User: The target is an ASCH domain-containing protein from Actinomycetes.

Target sequence: MVAVPTDKGPKMRPIRKVLPDTYFFPDADSRRLLRFNKRYYDVVANGTKVTTVRFDDPVTLGPHTFVFEDDAEHRTLDGRVTEVQYHQLDQMTAEQAGLAPGTSVEEFRRGLRSHYPALSDEDEVGVVAFEVA

Starting minibinder: QRKLTKEEIEAGKNVLRQFAEQEGLTYFDAVQYVKDGIILAGLRKPGLSKEEQFDIMFENLPILRRLVKENGVSKETFRQVAIEFARRLPKPQ

Reply: All structures and binding effects here are computed predictions, and confirming them would take experiments.

User: What does E23L do to the binder?

Reply: Glu23, in helix 1, forms a salt bridge with target Lys17, rests against Leu19 and hydrogen-bonds to Tyr23. With leucine, predicted affinity falls sharply, and no reliable bound arrangement emerges. Leucine can supply neither polar interaction, which probably explains the loss.

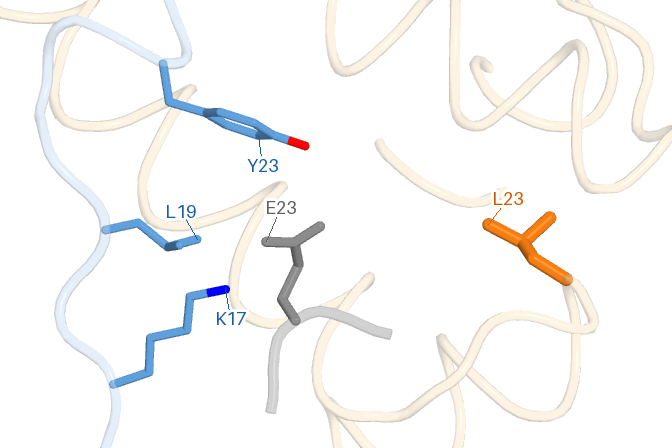
E23L is overlaid on the earlier pose beside target Lys17, Leu19 and Tyr23, with the old side chain gray, the new one orange and target residues blue. Each close-up shows one of several predicted models, with close polar atoms joined by dashes; the discussion ignores those that don't recur across predictions.

User: How about R44F in helix 2?

Reply: Binder Arg44 only grazes target Phe25 and Ala28. The candidate is predicted to bind worse, and its placement is uncertain. Such light contacts do not readily explain the result.

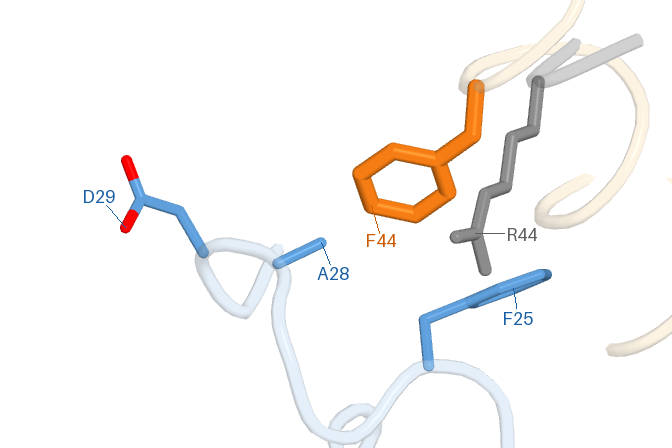
R44F is shown with target Phe25, Ala28 and Asp29.

User: What happens with I39H/P92S?

Reply: Binder Ile39, in helix 2, lies against target Leu33 and His74. Pro92, in the binder's tail, touches target Arg35, Phe36 and Glu69, and its backbone hydrogen-bonds to Asn37. Predicted affinity falls steeply, with no dependable complex. Losing nonpolar packing or tail rigidity could be responsible, but the two effects cannot be separated.

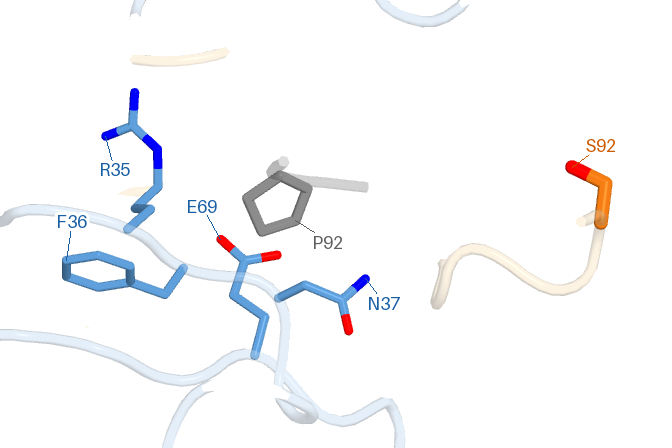
P92S is overlaid on the earlier pose near target Arg35, Phe36, Asn37 and Glu69.

User: And Y33I?

Reply: Tyr33, on the binder's helix 2, contacts target Leu19, Tyr23 and Phe24. Predicted affinity is about unchanged, so the starting sequence remains the working design. Isoleucine still reaches target Leu19 and Phe24, suggesting that the aromatic ring is dispensable.

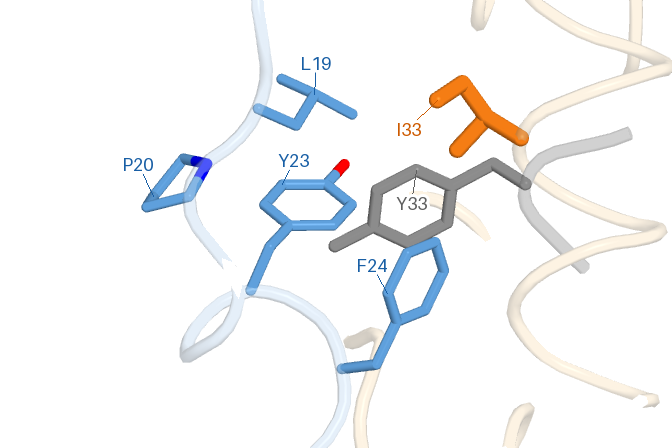
Y33I appears beside target Leu19, Pro20, Tyr23 and Phe24.

User: What about L40V, further along that helix?

Reply: Binder Leu40 sits against target Asp21, Phe25 and Leu33. Predicted affinity rises greatly, and this becomes the working design. Valine keeps the two hydrophobic partners and no longer touches Asp21. A shorter side chain may fit more easily and avoid pressing nonpolar atoms against a carboxylate.

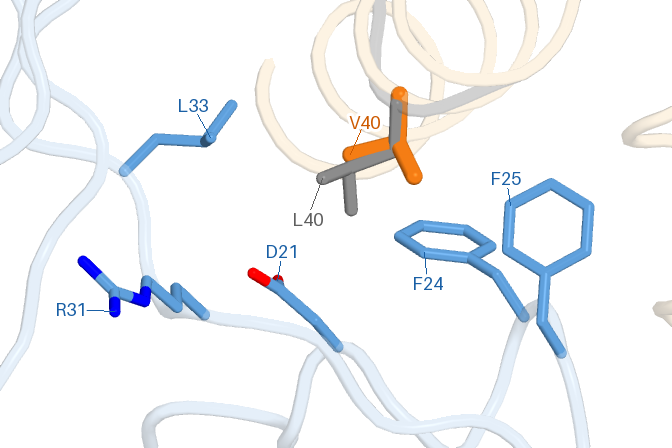
L40V is shown among target Asp21, Phe24, Phe25, Arg31 and Leu33.

User: How does G37V/N60Y compare with that?

Reply: Binder Gly37, in helix 2, just brushes target Phe24, while Asn60, in helix 3, leans on target Phe25. This candidate is predicted to bind far worse and has no well-defined binding position. Both substitutions add bulk, so either might crowd the phenylalanines.

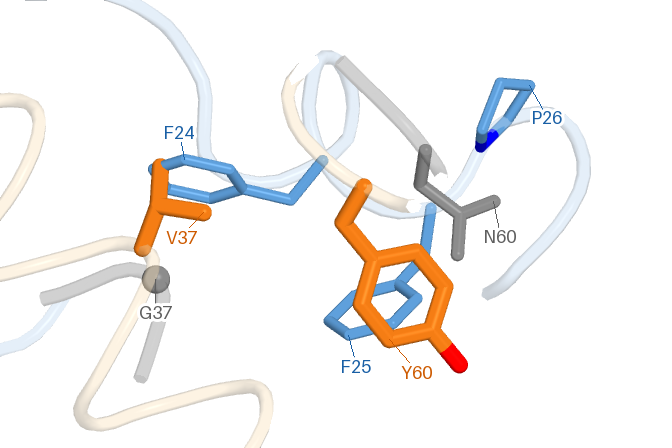
G37V/N60Y is overlaid on the earlier pose with target Phe24, Phe25 and Pro26.

User: What comes of Y33A/V40T?

Reply: Binder Tyr33 touches target Leu19, Tyr23 and Phe24, and binder Val40 touches target Phe25 and Leu33. The pair is predicted to bind better, and both enter the working design. Of those partners, Ala33 retains only Phe24 and Thr40 only Phe25. Binder Ala41 now meets target Phe25, and binder Gln32 hydrogen-bonds to target Arg35. Less bulk may let helix 2 settle more comfortably, though neither substitution can take the credit alone.

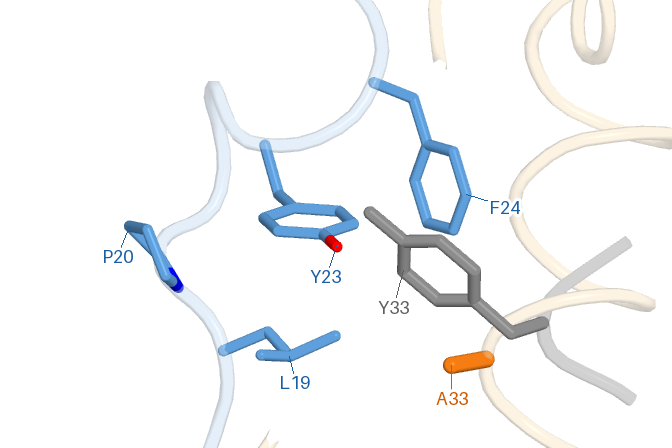
Y33A is shown with target Leu19, Pro20, Tyr23 and Phe24.

User: What does the neighbouring A41V do?

Reply: Binder Ala41 rests on target Phe25. With valine there, predicted affinity falls a long way. Valine only skims target Phe24 and Phe25, and binder Ile56 and Asn60 lose their contact with Phe25. The branched side chain probably disturbs how that ring sits against helices 2 and 3.

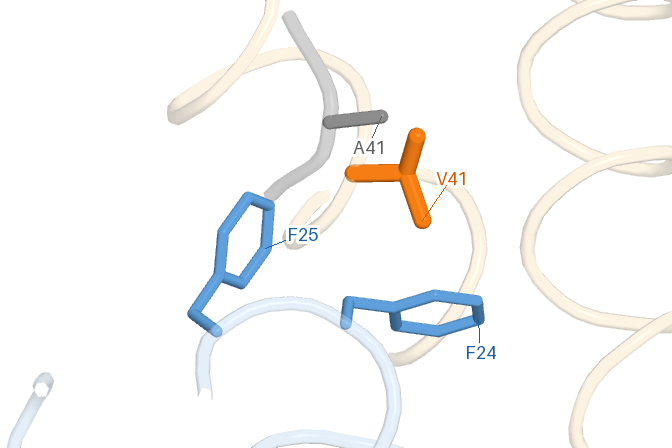
A41V appears next to target Phe24 and Phe25.

User: And F19I/E23M, both in helix 1?

Reply: Binder Phe19 lies against target Tyr23, while binder Glu23 engages target Lys17, Leu19 and Tyr23. The candidate is predicted to bind much worse. Ile19 makes no lasting contact, and Met23 touches target Tyr23 and Phe24 without glutamate's hydrogen bonds or salt bridge. Nonpolar contact seems a poor replacement, although losing the binder's aromatic ring may also matter.

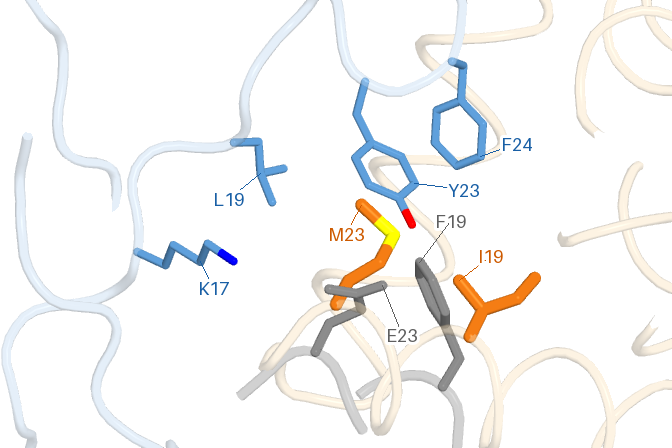
F19I/E23M is shown with target Lys17, Leu19, Tyr23 and Phe24.

User: How does A33E/K35Y fare?

Reply: In helix 2, binder Ala33 touches target Phe24, and binder Lys35 pairs with target Glu69 while lying against the similarly charged Arg35. Predicted affinity falls heavily, and the binder cannot be placed reliably. Tyrosine cannot keep the salt bridge, and glutamate would bring a charge to a hydrophobic patch; either could be costly.

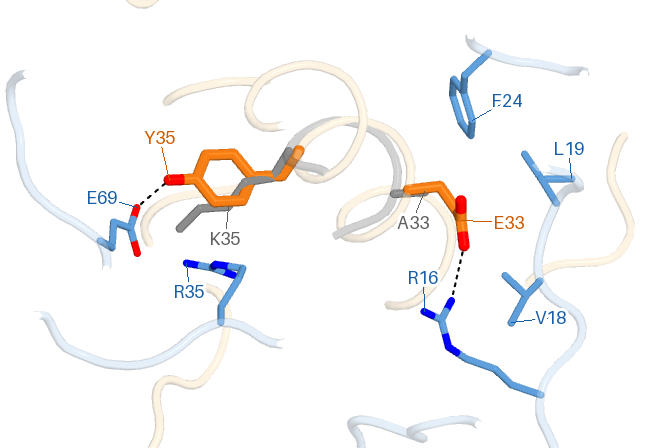
A33E/K35Y is shown among target Arg16, Val18, Leu19, Phe24, Arg35 and Glu69.

User: What about F28N/K91I?

Reply: Binder Phe28, in helix 2, contacts target Asp56. Lys91, in the binder's tail, makes a salt bridge to target Asp71 and a backbone hydrogen bond to His115. The result is a large fall in predicted affinity. Asn28 has no steady partner, while Ile91 keeps the backbone bond and touches target Asn37 and Glu69. Binder Gln93 gains backbone bonds to target Arg39 and Tyr40, but these apparently cannot offset the lost ring, the lost charge pair, or both.

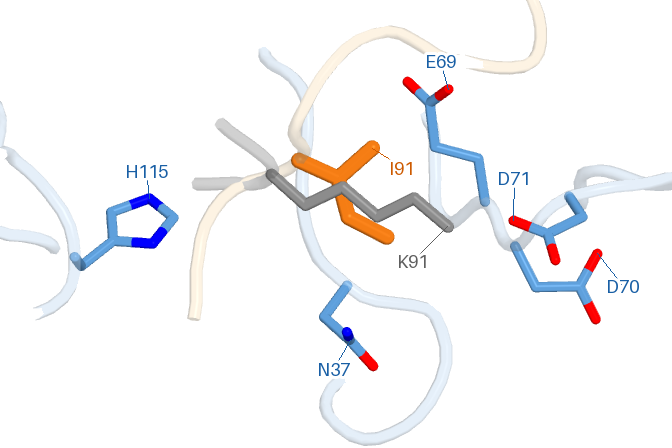
K91I appears with target Asn37, Glu69, Asp70, Asp71 and His115.

User: What is the effect of P92D?

Reply: Binder Pro92 nestles against target Arg35, Phe36 and Arg54. The aspartate candidate is predicted to bind far worse, with no trustworthy pose. Despite the nearby arginines, this site seems to prefer proline's rigid, nonpolar ring to a negative charge, which also fits the earlier pair containing serine.

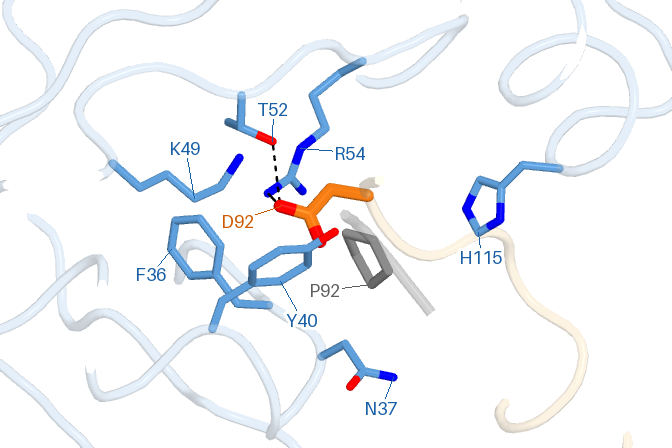
P92D is shown among target Phe36, Asn37, Tyr40, Lys49, Thr52, Arg54 and His115.

User: And E23D/G37A?

Reply: Binder Glu23 has its salt bridge to target Lys17 and its contacts with Leu19 and Tyr23; binder Gly37 lightly touches target Phe24 and Phe25. Predicted affinity falls markedly. Asp23 preserves the hydrogen bonds and packing but loses the salt bridge, and Ala37 presses on target Phe24. Shorter reach at one position or crowding at the other could account for it.

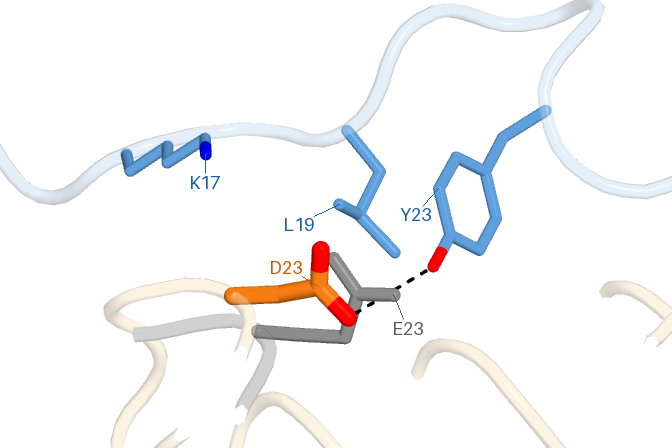
E23D is shown beside target Lys17, Leu19 and Tyr23.

User: What does E23H do on its own?

Reply: It replaces the same glutamate facing target Lys17, Leu19 and Tyr23, and the candidate is predicted to bind worse. Histidine keeps the packing and the hydrogen bond to Tyr23, but the bonds to Lys17 disappear, as does binder Leu25's contact with that lysine. The surviving hydrogen bond may be why histidine costs less than leucine does in the starting design.

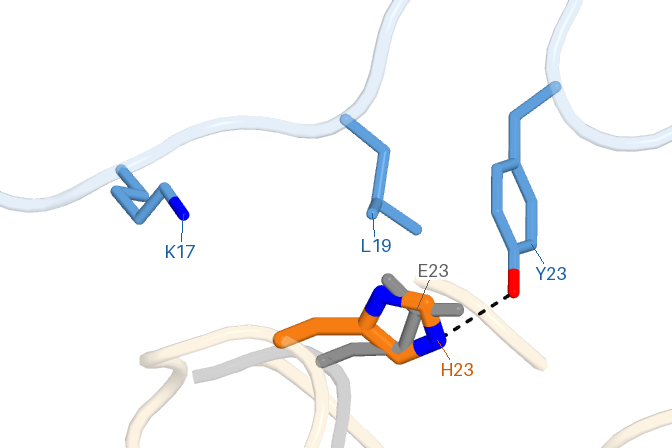
E23H appears with target Lys17, Leu19 and Tyr23.

User: How about L25F?

Reply: Binder Leu25, in the loop after helix 1, lies against target Lys17 and Leu19. Predicted affinity falls substantially. Phenylalanine touches the same residues, so the contacts leave this unexplained; its broad ring may simply fit less well.

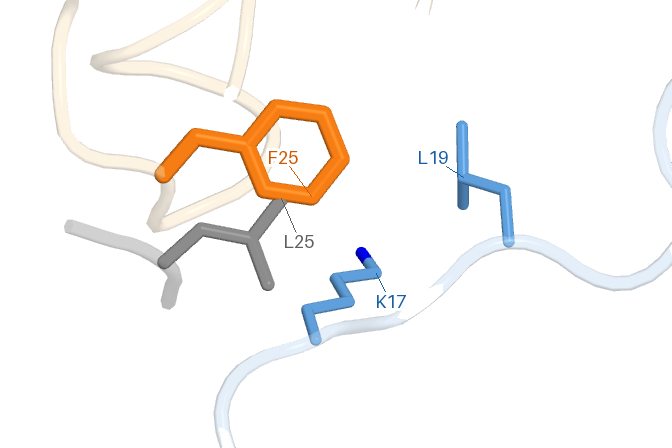
L25F is shown against target Lys17 and Leu19.

User: What happens with D29Q?

Reply: Binder Asp29, early in helix 2, forms a salt bridge with target Arg16 and touches Pro58. This candidate is predicted to bind far better and becomes the working design. Glutamine hydrogen-bonds to target Asp56 and the backbone of Ile15, and lies against both and Pro58. Binder Thr26 also gains contact with target Ile15 and a hydrogen bond to Asp56.

A longer, neutral hydrogen-bond donor probably suits the area around Asp56 better than another acid. The gain comes even though the salt bridges to target Arg16 and Lys17 are lost, along with binder Gln32's bond to target Arg35.

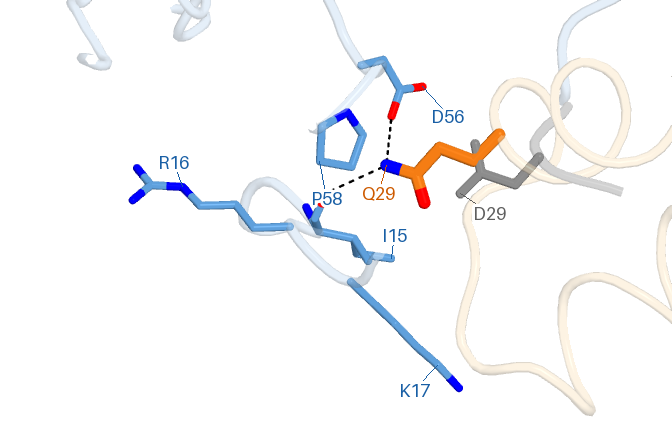
D29Q is shown among target Ile15, Arg16, Lys17, Asp56 and Pro58.

User: And L89V, near the binder's tail?

Reply: Leu89 has no persistent contact with the target. Predicted affinity holds about level, and the working design keeps leucine. Valine only grazes target Val4 and Arg35, consistent with a peripheral position.

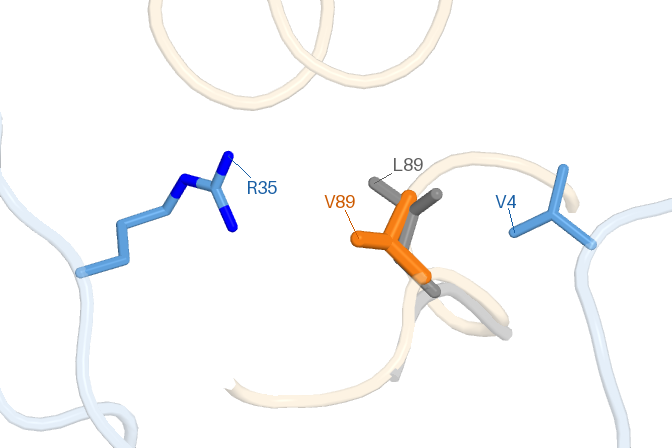
L89V appears near target Val4 and Arg35.

User: What does D36N change?

Reply: Binder Asp36, in helix 2, touches target Leu33 and forms a salt bridge with Arg35. The candidate is predicted to bind about equally well, so aspartate stays. Asparagine keeps the packing and hydrogen-bonds to Arg35, suggesting that a neutral polar partner is enough.

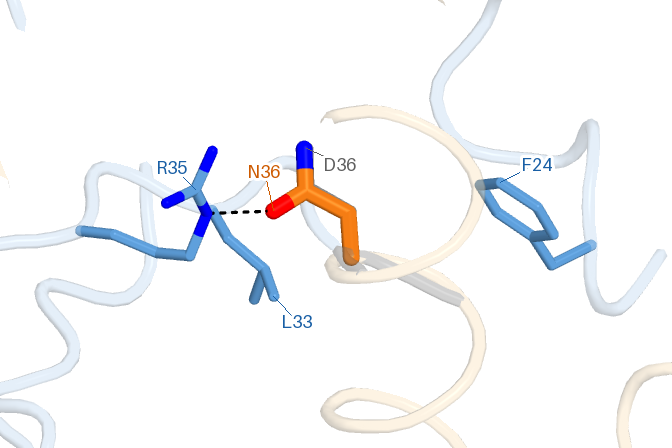
D36N is shown with target Phe24, Leu33 and Arg35.

User: Which design is best overall, and what does this target want from a binder?

Reply: The best carries D29Q/Y33A/L40T and is predicted to bind far better than the start, with a confidently modelled interface.

Final sequence: QRKLTKEEIEAGKNVLRQFAEQEGLTYFQAVQAVKDGIITAGLRKPGLSKEEQFDIMFENLPILRRLVKENGVSKETFRQVAIEFARRLPKPQ

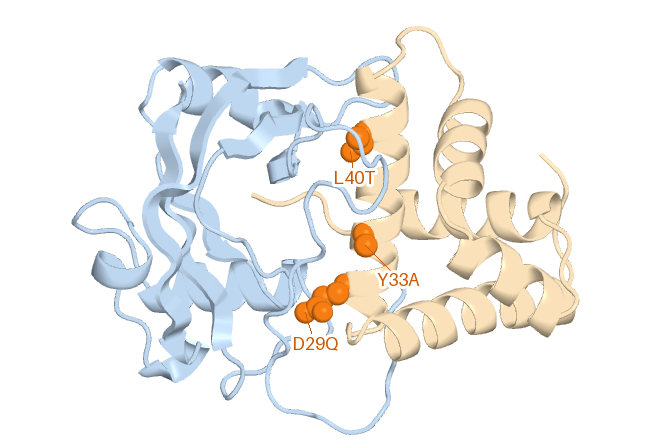
The whole final complex shows the target in pale blue and the binder in pale orange, with side chains that differ from the start as orange spheres.

The predictions favor compact side chains where helix 2 meets target Phe24 and Phe25: glycine at binder position 37, alanine at 41, and valine at 40, or threonine there together with alanine at 33. Binder Ile56, Met57, Asn60 and Leu61 complete the packing around those rings. At binder position 29, they favor glutamine, which can donate hydrogen bonds to target Asp56 and the Ile15 backbone.

On the binder, they also favor keeping Glu23 for its reach and hydrogen bonding, Leu25 as an aliphatic contact and Pro92 as a rigid anchor, while position 36 accepts an acid or its amide. Binder Phe19, Phe28, Lys35, Ile39 and Lys91 look worth retaining too, though their evidence, like that for Gly37, comes only from paired substitutions.

The predictions argue against extra bulk beside the target's two phenylalanines, phenylalanine at binder positions 25 or 44, a nonpolar residue at 23, and an acid at 92.